Stepwise mutation of a nanobody against a phage tail protein

Target, phage tail protein: MSKNIRNLALATMSGFRHKTVDVPEWEGTTVVLREPSAEAWLRWQEIVKTGDDDTPLSVAERARRNLEADVELFIDVLCDTGMQPVFSADDREQVLAVYGPVHARLLRQSLELITDAEVIKKK

Starting nanobody (numbered sequentially along the chain): EVQLVESGGGLVQPGGSLTLSCAASGFTIMVYIMAWYRQAPGKKRELVAFILALGMAVYMDSVKGRFTISRDNAKNSVYLQMNSLRAEDTAVYYCAAIDLATKDWSWGQGTLVTVSS

Backbone model:
């Protein structure tokens, strides 16, 4: 009974920006989008630094790298309405195989939590 | 056009402190991920820390608790406060700006930090 505070403090979603969205393409399912975790950003950074060597990436290699980076963030940010992650790292390859416009839209919406759209417009 | 200029590097004794600065021109840093990387002689360039547009900072484990990245959007600048410096922190430190959408990088020229007694 007295573990409510402990559970809240230890939740991976504690203090993260988030928002609830409906996904018409998924039968109107409601999901929670969260900002990416520090661990997701570290994995993202490792993927996107590929090609900072002396050998530049081809167009195809860059496209694959960018897709893998997006998937890495997407699997981290998608939660159910109970704030529980929908995916784990074990799902990476399955998500990569189906990643498309709906997933990209959802990721963009989660990233809006950490980028100020009004600041971007004032640019 | 787009430029990142690092400063503040130098020679410091182990246990000492330095503050690195990175001044950006030709673009506003407000919407970018800003980062510090370092490269020791004969080693690959490695992440030190990065900071998101709204201020969340991410550190590699070896510097966590000793280094602090910060940004000042009004001055279009990024800083790295380095405390409790060790010999293994000796490297050229590079400022970088990463476009989140394109995953393209802009790099500075680097500033040398030497930690030696």

All structures were predicted, and all changes in binding were estimated from them by a computational model rather than measured.

The first step changed nanobody Lys103 and Trp105, both in CDR3, to Tyr. Lys103 had formed a salt bridge with target Asp70 and touched Val48 and Asn66, while Trp105 lay against target Val48 and Lys49. The pair was expected to reduce affinity. The variant could not be placed reliably, so loss of the salt bridge was only a possible cause.

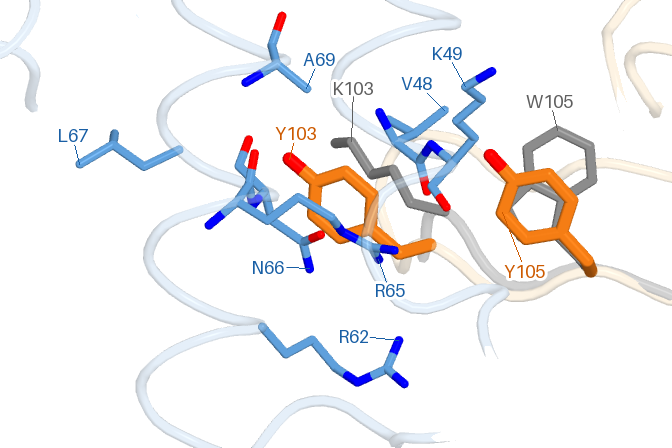
Lys103 to Tyr and Trp105 to Tyr, overlaid on the parent pose near target Val48, Lys49 and Asn66, with old side chains gray, new ones orange and target residues blue. In every panel, a dashed line is a polar contact in that particular model; only those that persist from model to model count as bonds in the text.

With the starting design still the parent, step 2 combined Met56 to Ser with Trp105 to Val. Met56, in CDR2, had rested on target Ala38. Predicted affinity fell, and no dependable binding mode emerged. Both replacements were smaller and may have given up nonpolar contact.

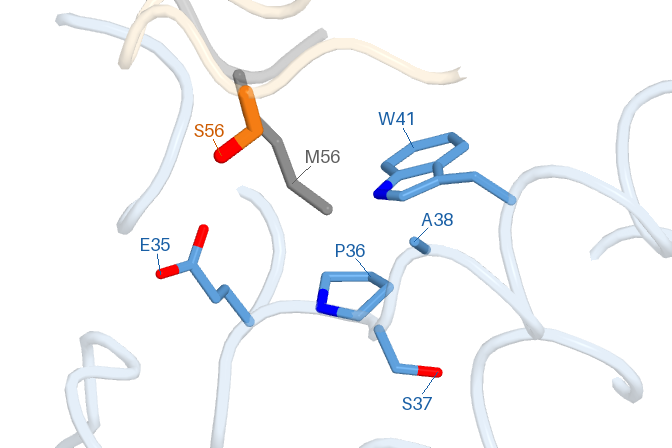
Met56 to Ser, overlaid on the parent pose near target Ser37 and Ala38.

Step 3 revisited the same contacts with Met56 to Gln and Trp105 to Tyr. This too was expected to reduce affinity. The modelled complex was uncertain, and neither mutation could be singled out.

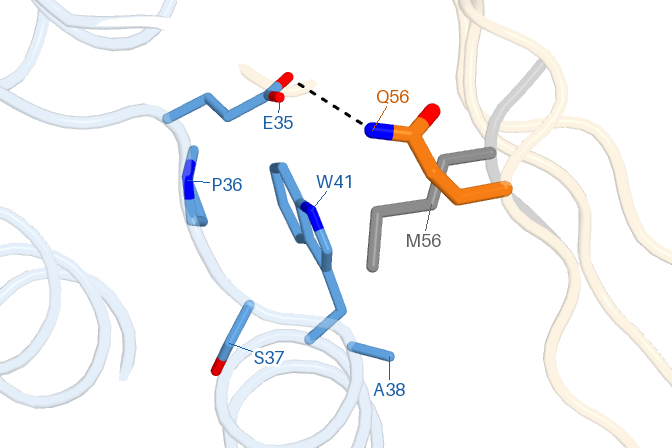
Met56 to Gln beside target Ser37, Ala38 and Trp41.

Step 4 changed Thr28, a CDR1 residue with no stable contact, to Met, and Asp104, which paired with target Arg62, to Ser. A large reduction in affinity was predicted. Removing the charge may have contributed, but there was no trustworthy structure to confirm this or exclude Met28.

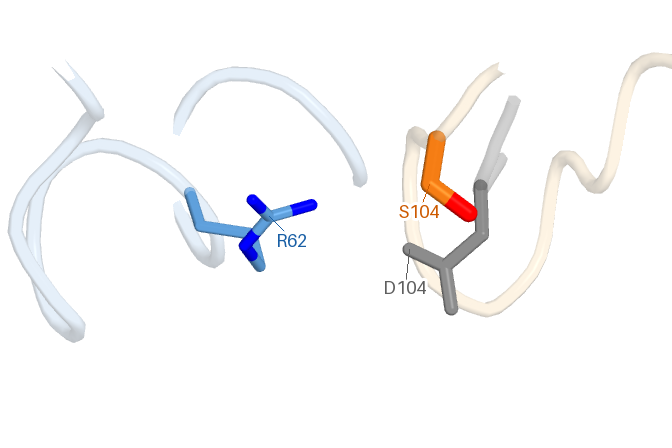
Asp104 to Ser, overlaid on the parent pose near target Arg62.

In step 5, Ala101 to Tyr accompanied Trp105 to Phe. Ala101 had no consistent partner, whereas Trp105 covered target Val48 and Lys49. The variant was expected to enhance affinity greatly and became the parent. Tyr101 reached target Arg108, and Phe105 kept the tryptophan's contacts. The added aromatic surface plausibly helped, although the two mutations were not separated.

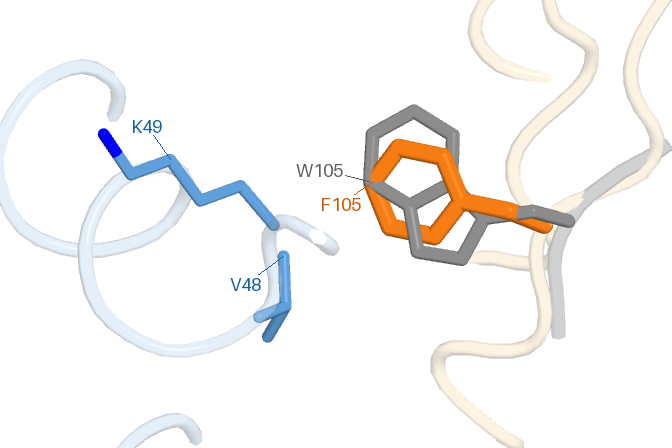
Trp105 to Phe against target Val48 and Lys49.

Step 6 changed Val31, then without a steady contact, to Leu, and Phe105, on target Val48 and Lys49, to Glu. Expected affinity dropped sharply, and the nanobody's placement became unclear. A carboxylate was probably a poor substitute for a ring against valine and the hydrocarbon part of lysine, though Leu31 may have shared responsibility.

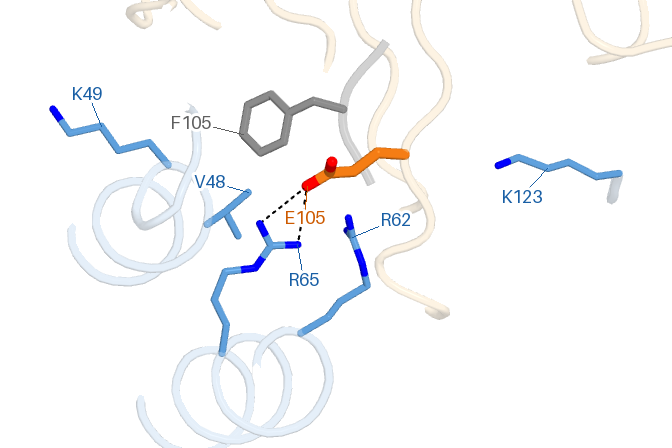
Phe105 to Glu near target Val48 and Lys49.

Step 7 made a single mutation in CDR2, Ala53 to Pro, where alanine had grazed target Ile114. It was expected to enhance affinity and was carried forward. Pro53 only brushed target Ile114 and Ile120, but nanobody Leu54 gained contact with target Lys123. Nanobody Tyr101 also hydrogen-bonded to target Thr115 and took over from Leu100 against target Leu111. Proline restricts the backbone, so the benefit may have come from loop shape.

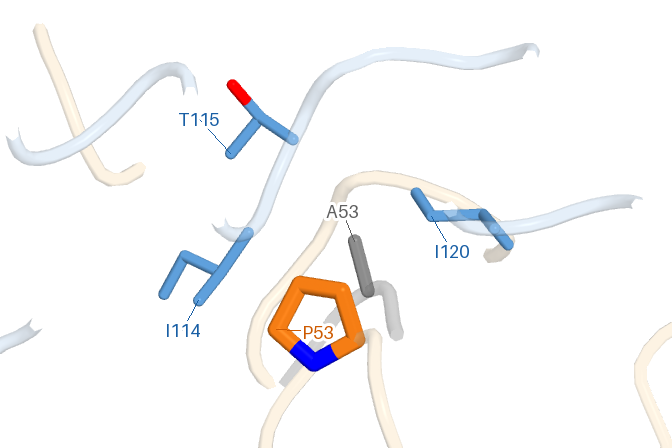
Ala53 to Pro near target Ile114, Thr115 and Ile120.

Step 8 paired Tyr101 to Arg with Lys103 to Tyr. Tyr101 had engaged target Arg108, Leu111 and Thr115, while Lys103 ran along target Trp44, Val48 and Asn66 to Asp70. The model predicted reduced affinity. Arg101 touched only target Lys123, and Tyr103 added contact with target Ala69 but replaced the Asp70 salt bridge with a hydrogen bond. The extra packing apparently did not offset the losses.

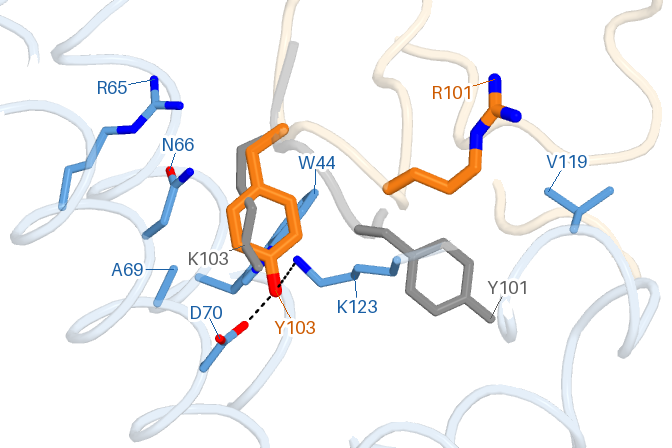
Tyr101 to Arg and Lys103 to Tyr with target Trp44, Asn66, Asp70 and Lys123.

In step 9, Asp104 to Glu lengthened the acid paired with target Arg62. Affinity was expected to stay about the same, and the parent was kept. Glu104 made only marginal contact with the arginine, suggesting that the exact salt bridge geometry mattered little.

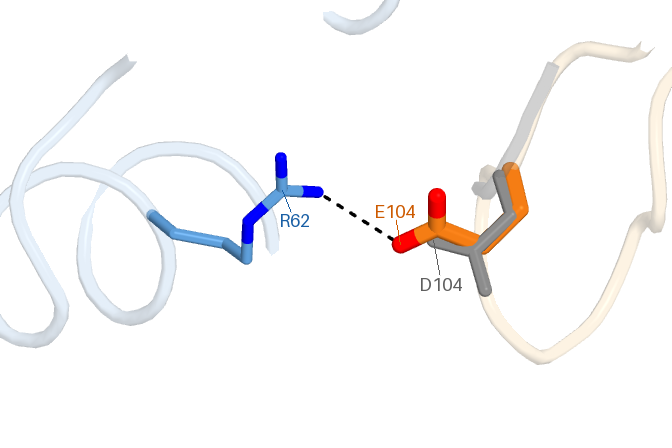
Asp104 to Glu beside target Arg62.

Step 10 combined Asp104 to Glu with Tyr101 to Arg, again removing the ring from target Arg108, Leu111 and Thr115. This was expected to reduce affinity greatly. Glu104 did pair with target Arg62 here, but Arg101 found no stable partner, and nanobody Leu54 lost target Ile120 and Lys123. Because Glu104 alone had been neutral, the change at position 101 was the likelier cause.

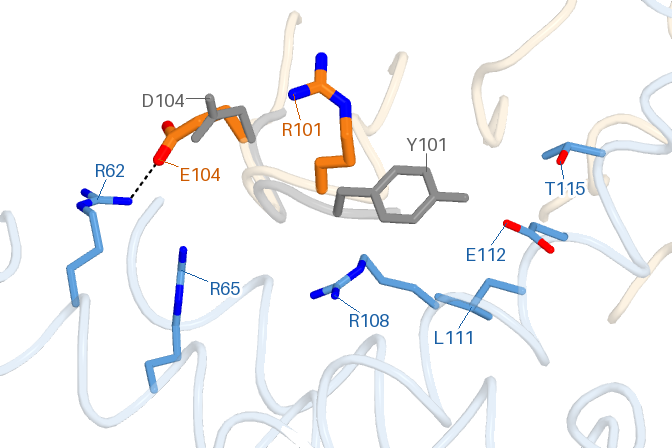
Tyr101 to Arg and Asp104 to Glu with target Arg62, Arg108, Leu111 and Thr115.

Step 11 changed Val31, by now against target Thr115, to Tyr, and Thr102, which skimmed target Arg62, Arg65 and Asn66, to Ser. No appreciable change in affinity was predicted, and neither was retained. Tyr31 lay on target Ala117 and Ile120, seemingly an even exchange, while Ser102 kept the same light contacts.

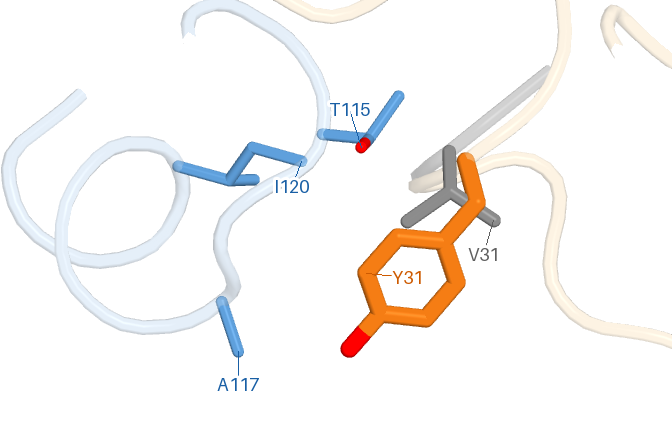
Val31 to Tyr near target Thr115, Ala117 and Ile120.

Step 12 introduced Met30 to Ser and Ile98 to Val, shortening side chains that had touched target Ile120 and Trp44, respectively. Expected affinity was essentially unchanged, and the parent stood. Val98 still reached the tryptophan, whereas Ser30 hardly met the isoleucine, implying that the methionine contributed little.

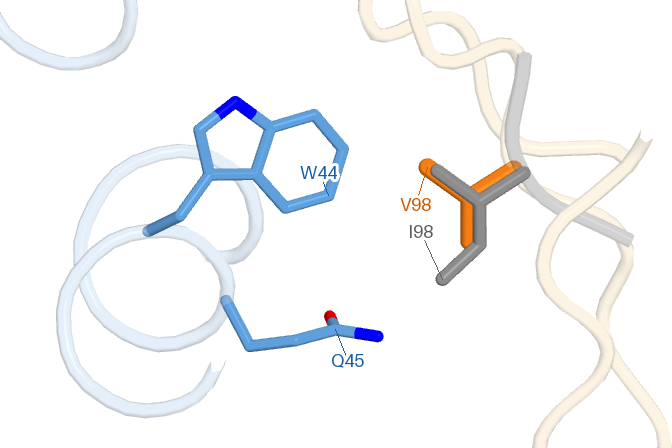
Ile98 to Val beside target Trp44 and Gln45.

In step 13, Val31 to Asn and Pro53 to Ile altered a contact with target Thr115 and glancing ones with Ile114 and Ile120. The variant was expected to bind about as well as the parent and was not adopted. Asn31 hydrogen-bonded to the backbone of target Asp116, and Ile53 settled against target Ile114, but nanobody Met30 and Leu54 both lost target Ile120. Gains and losses may have cancelled.

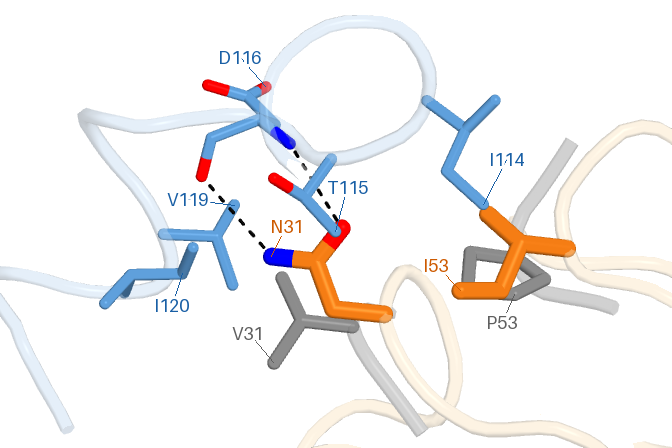
Val31 to Asn and Pro53 to Ile near target Ile114, Thr115 and Asp116.

Step 14 joined Ile98 to Val, at target Trp44, with Tyr101 to Arg, at target Arg108, Leu111 and Thr115. Reduced affinity was predicted. Val98 preserved its contact while Arg101 made no lasting one, again pointing to loss of the tyrosine.

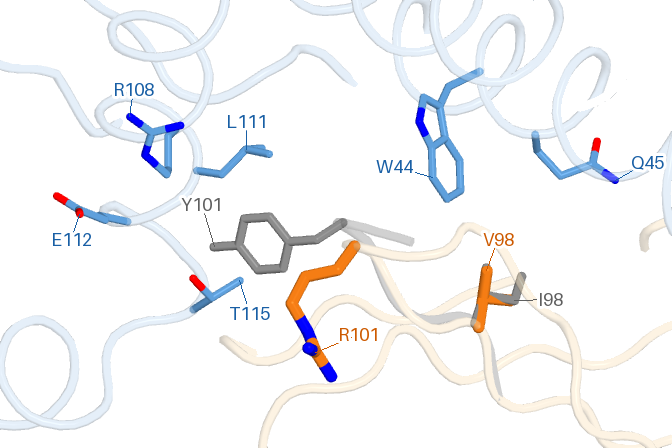
Ile98 to Val and Tyr101 to Arg with target Trp44, Arg108, Leu111 and Thr115.

Step 15 changed Ile33, which touched target Trp41 and Trp44 from CDR1, to Leu, and Ala57, which had no regular partner, to Lys. Together they were expected to enhance affinity, and the variant became the parent. Leu33 retained only Trp44, and Lys57 did not steadily engage the target, so the contacts did not explain the gain.

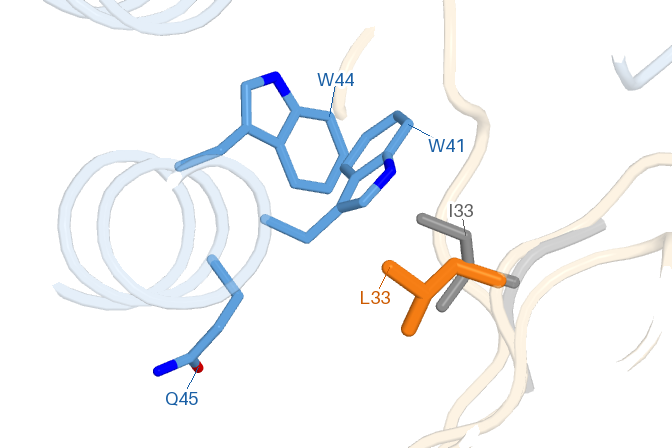
Ile33 to Leu beside target Trp41 and Trp44.

Step 16 combined Asp104 to Glu, opposite target Arg62, with Phe105 to Tyr, whose parent ring lay on target Val48, Lys49 and Asp52. Predicted affinity held level, and the parent was retained. Tyr105 kept the ring's contacts and Glu104 lost the salt bridge, suggesting tolerance of both changes in this background.

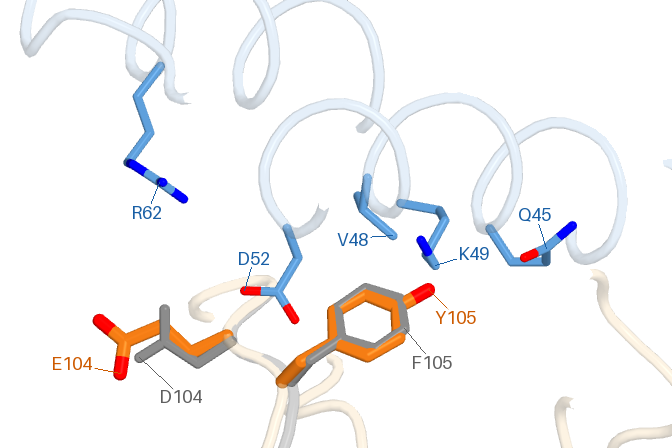
Asp104 to Glu and Phe105 to Tyr with target Val48, Lys49, Asp52 and Arg62.

The best design, from step 15, carried Ile33 to Leu, Ala53 to Pro, Ala57 to Lys, Ala101 to Tyr and Trp105 to Phe. Its interface was modelled with confidence, and its expected affinity was far above that of the starting nanobody.

Its sequence was: EVQLVESGGGLVQPGGSLTLSCAASGFTIMVYLMAWYRQAPGKKRELVAFILPLGMKVYMDSVKGRFTISRDNAKNSVYLQMNSLRAEDTAVYYCAAIDLYTKDFSWGQGTLVTVSS

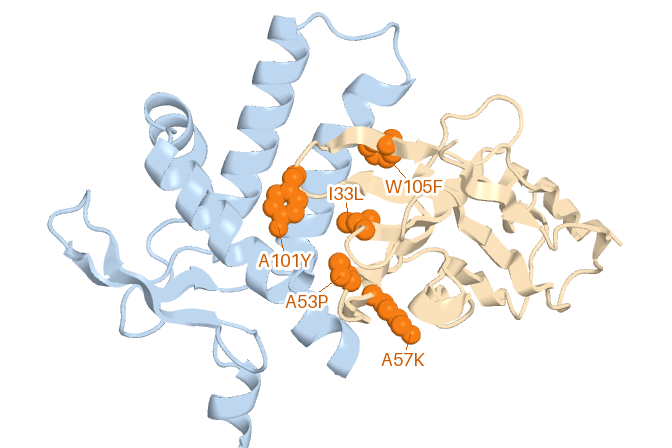
The final complex, with the target pale blue, the nanobody pale orange and side chains differing from the start as orange spheres.

Overall, the predictions favored nonpolar coverage of the target helix bearing Ala38, Trp41, Leu42 and Trp44, supplied by nanobody Leu33, Phe50, Leu52, Met56, Val58, Ile98 and Leu100. Framework Tyr37 and Trp107 added hydrogen bonds to target Gln45 and Asp52, while nanobody Pro53 and Leu54 covered target Ile114 and Ile120. Leu33 and Lys57 were favored as a pair.

In CDR3, the predictions favored Tyr101 against target Leu111 and Thr115, Lys103 opposite target Asp70, an acid at 104 near target Arg62, and Phe or possibly Tyr at 105 over target Val48 and Lys49. Nanobody positions 30, 31, 98 and 102 tolerated some variation. The predictions argued most consistently against Arg at 101. Variants with Val or Glu at 105, Ser or Gln at 56, or no charge at 103 or 104 were also disfavored, although each of these mutations was assessed only alongside another.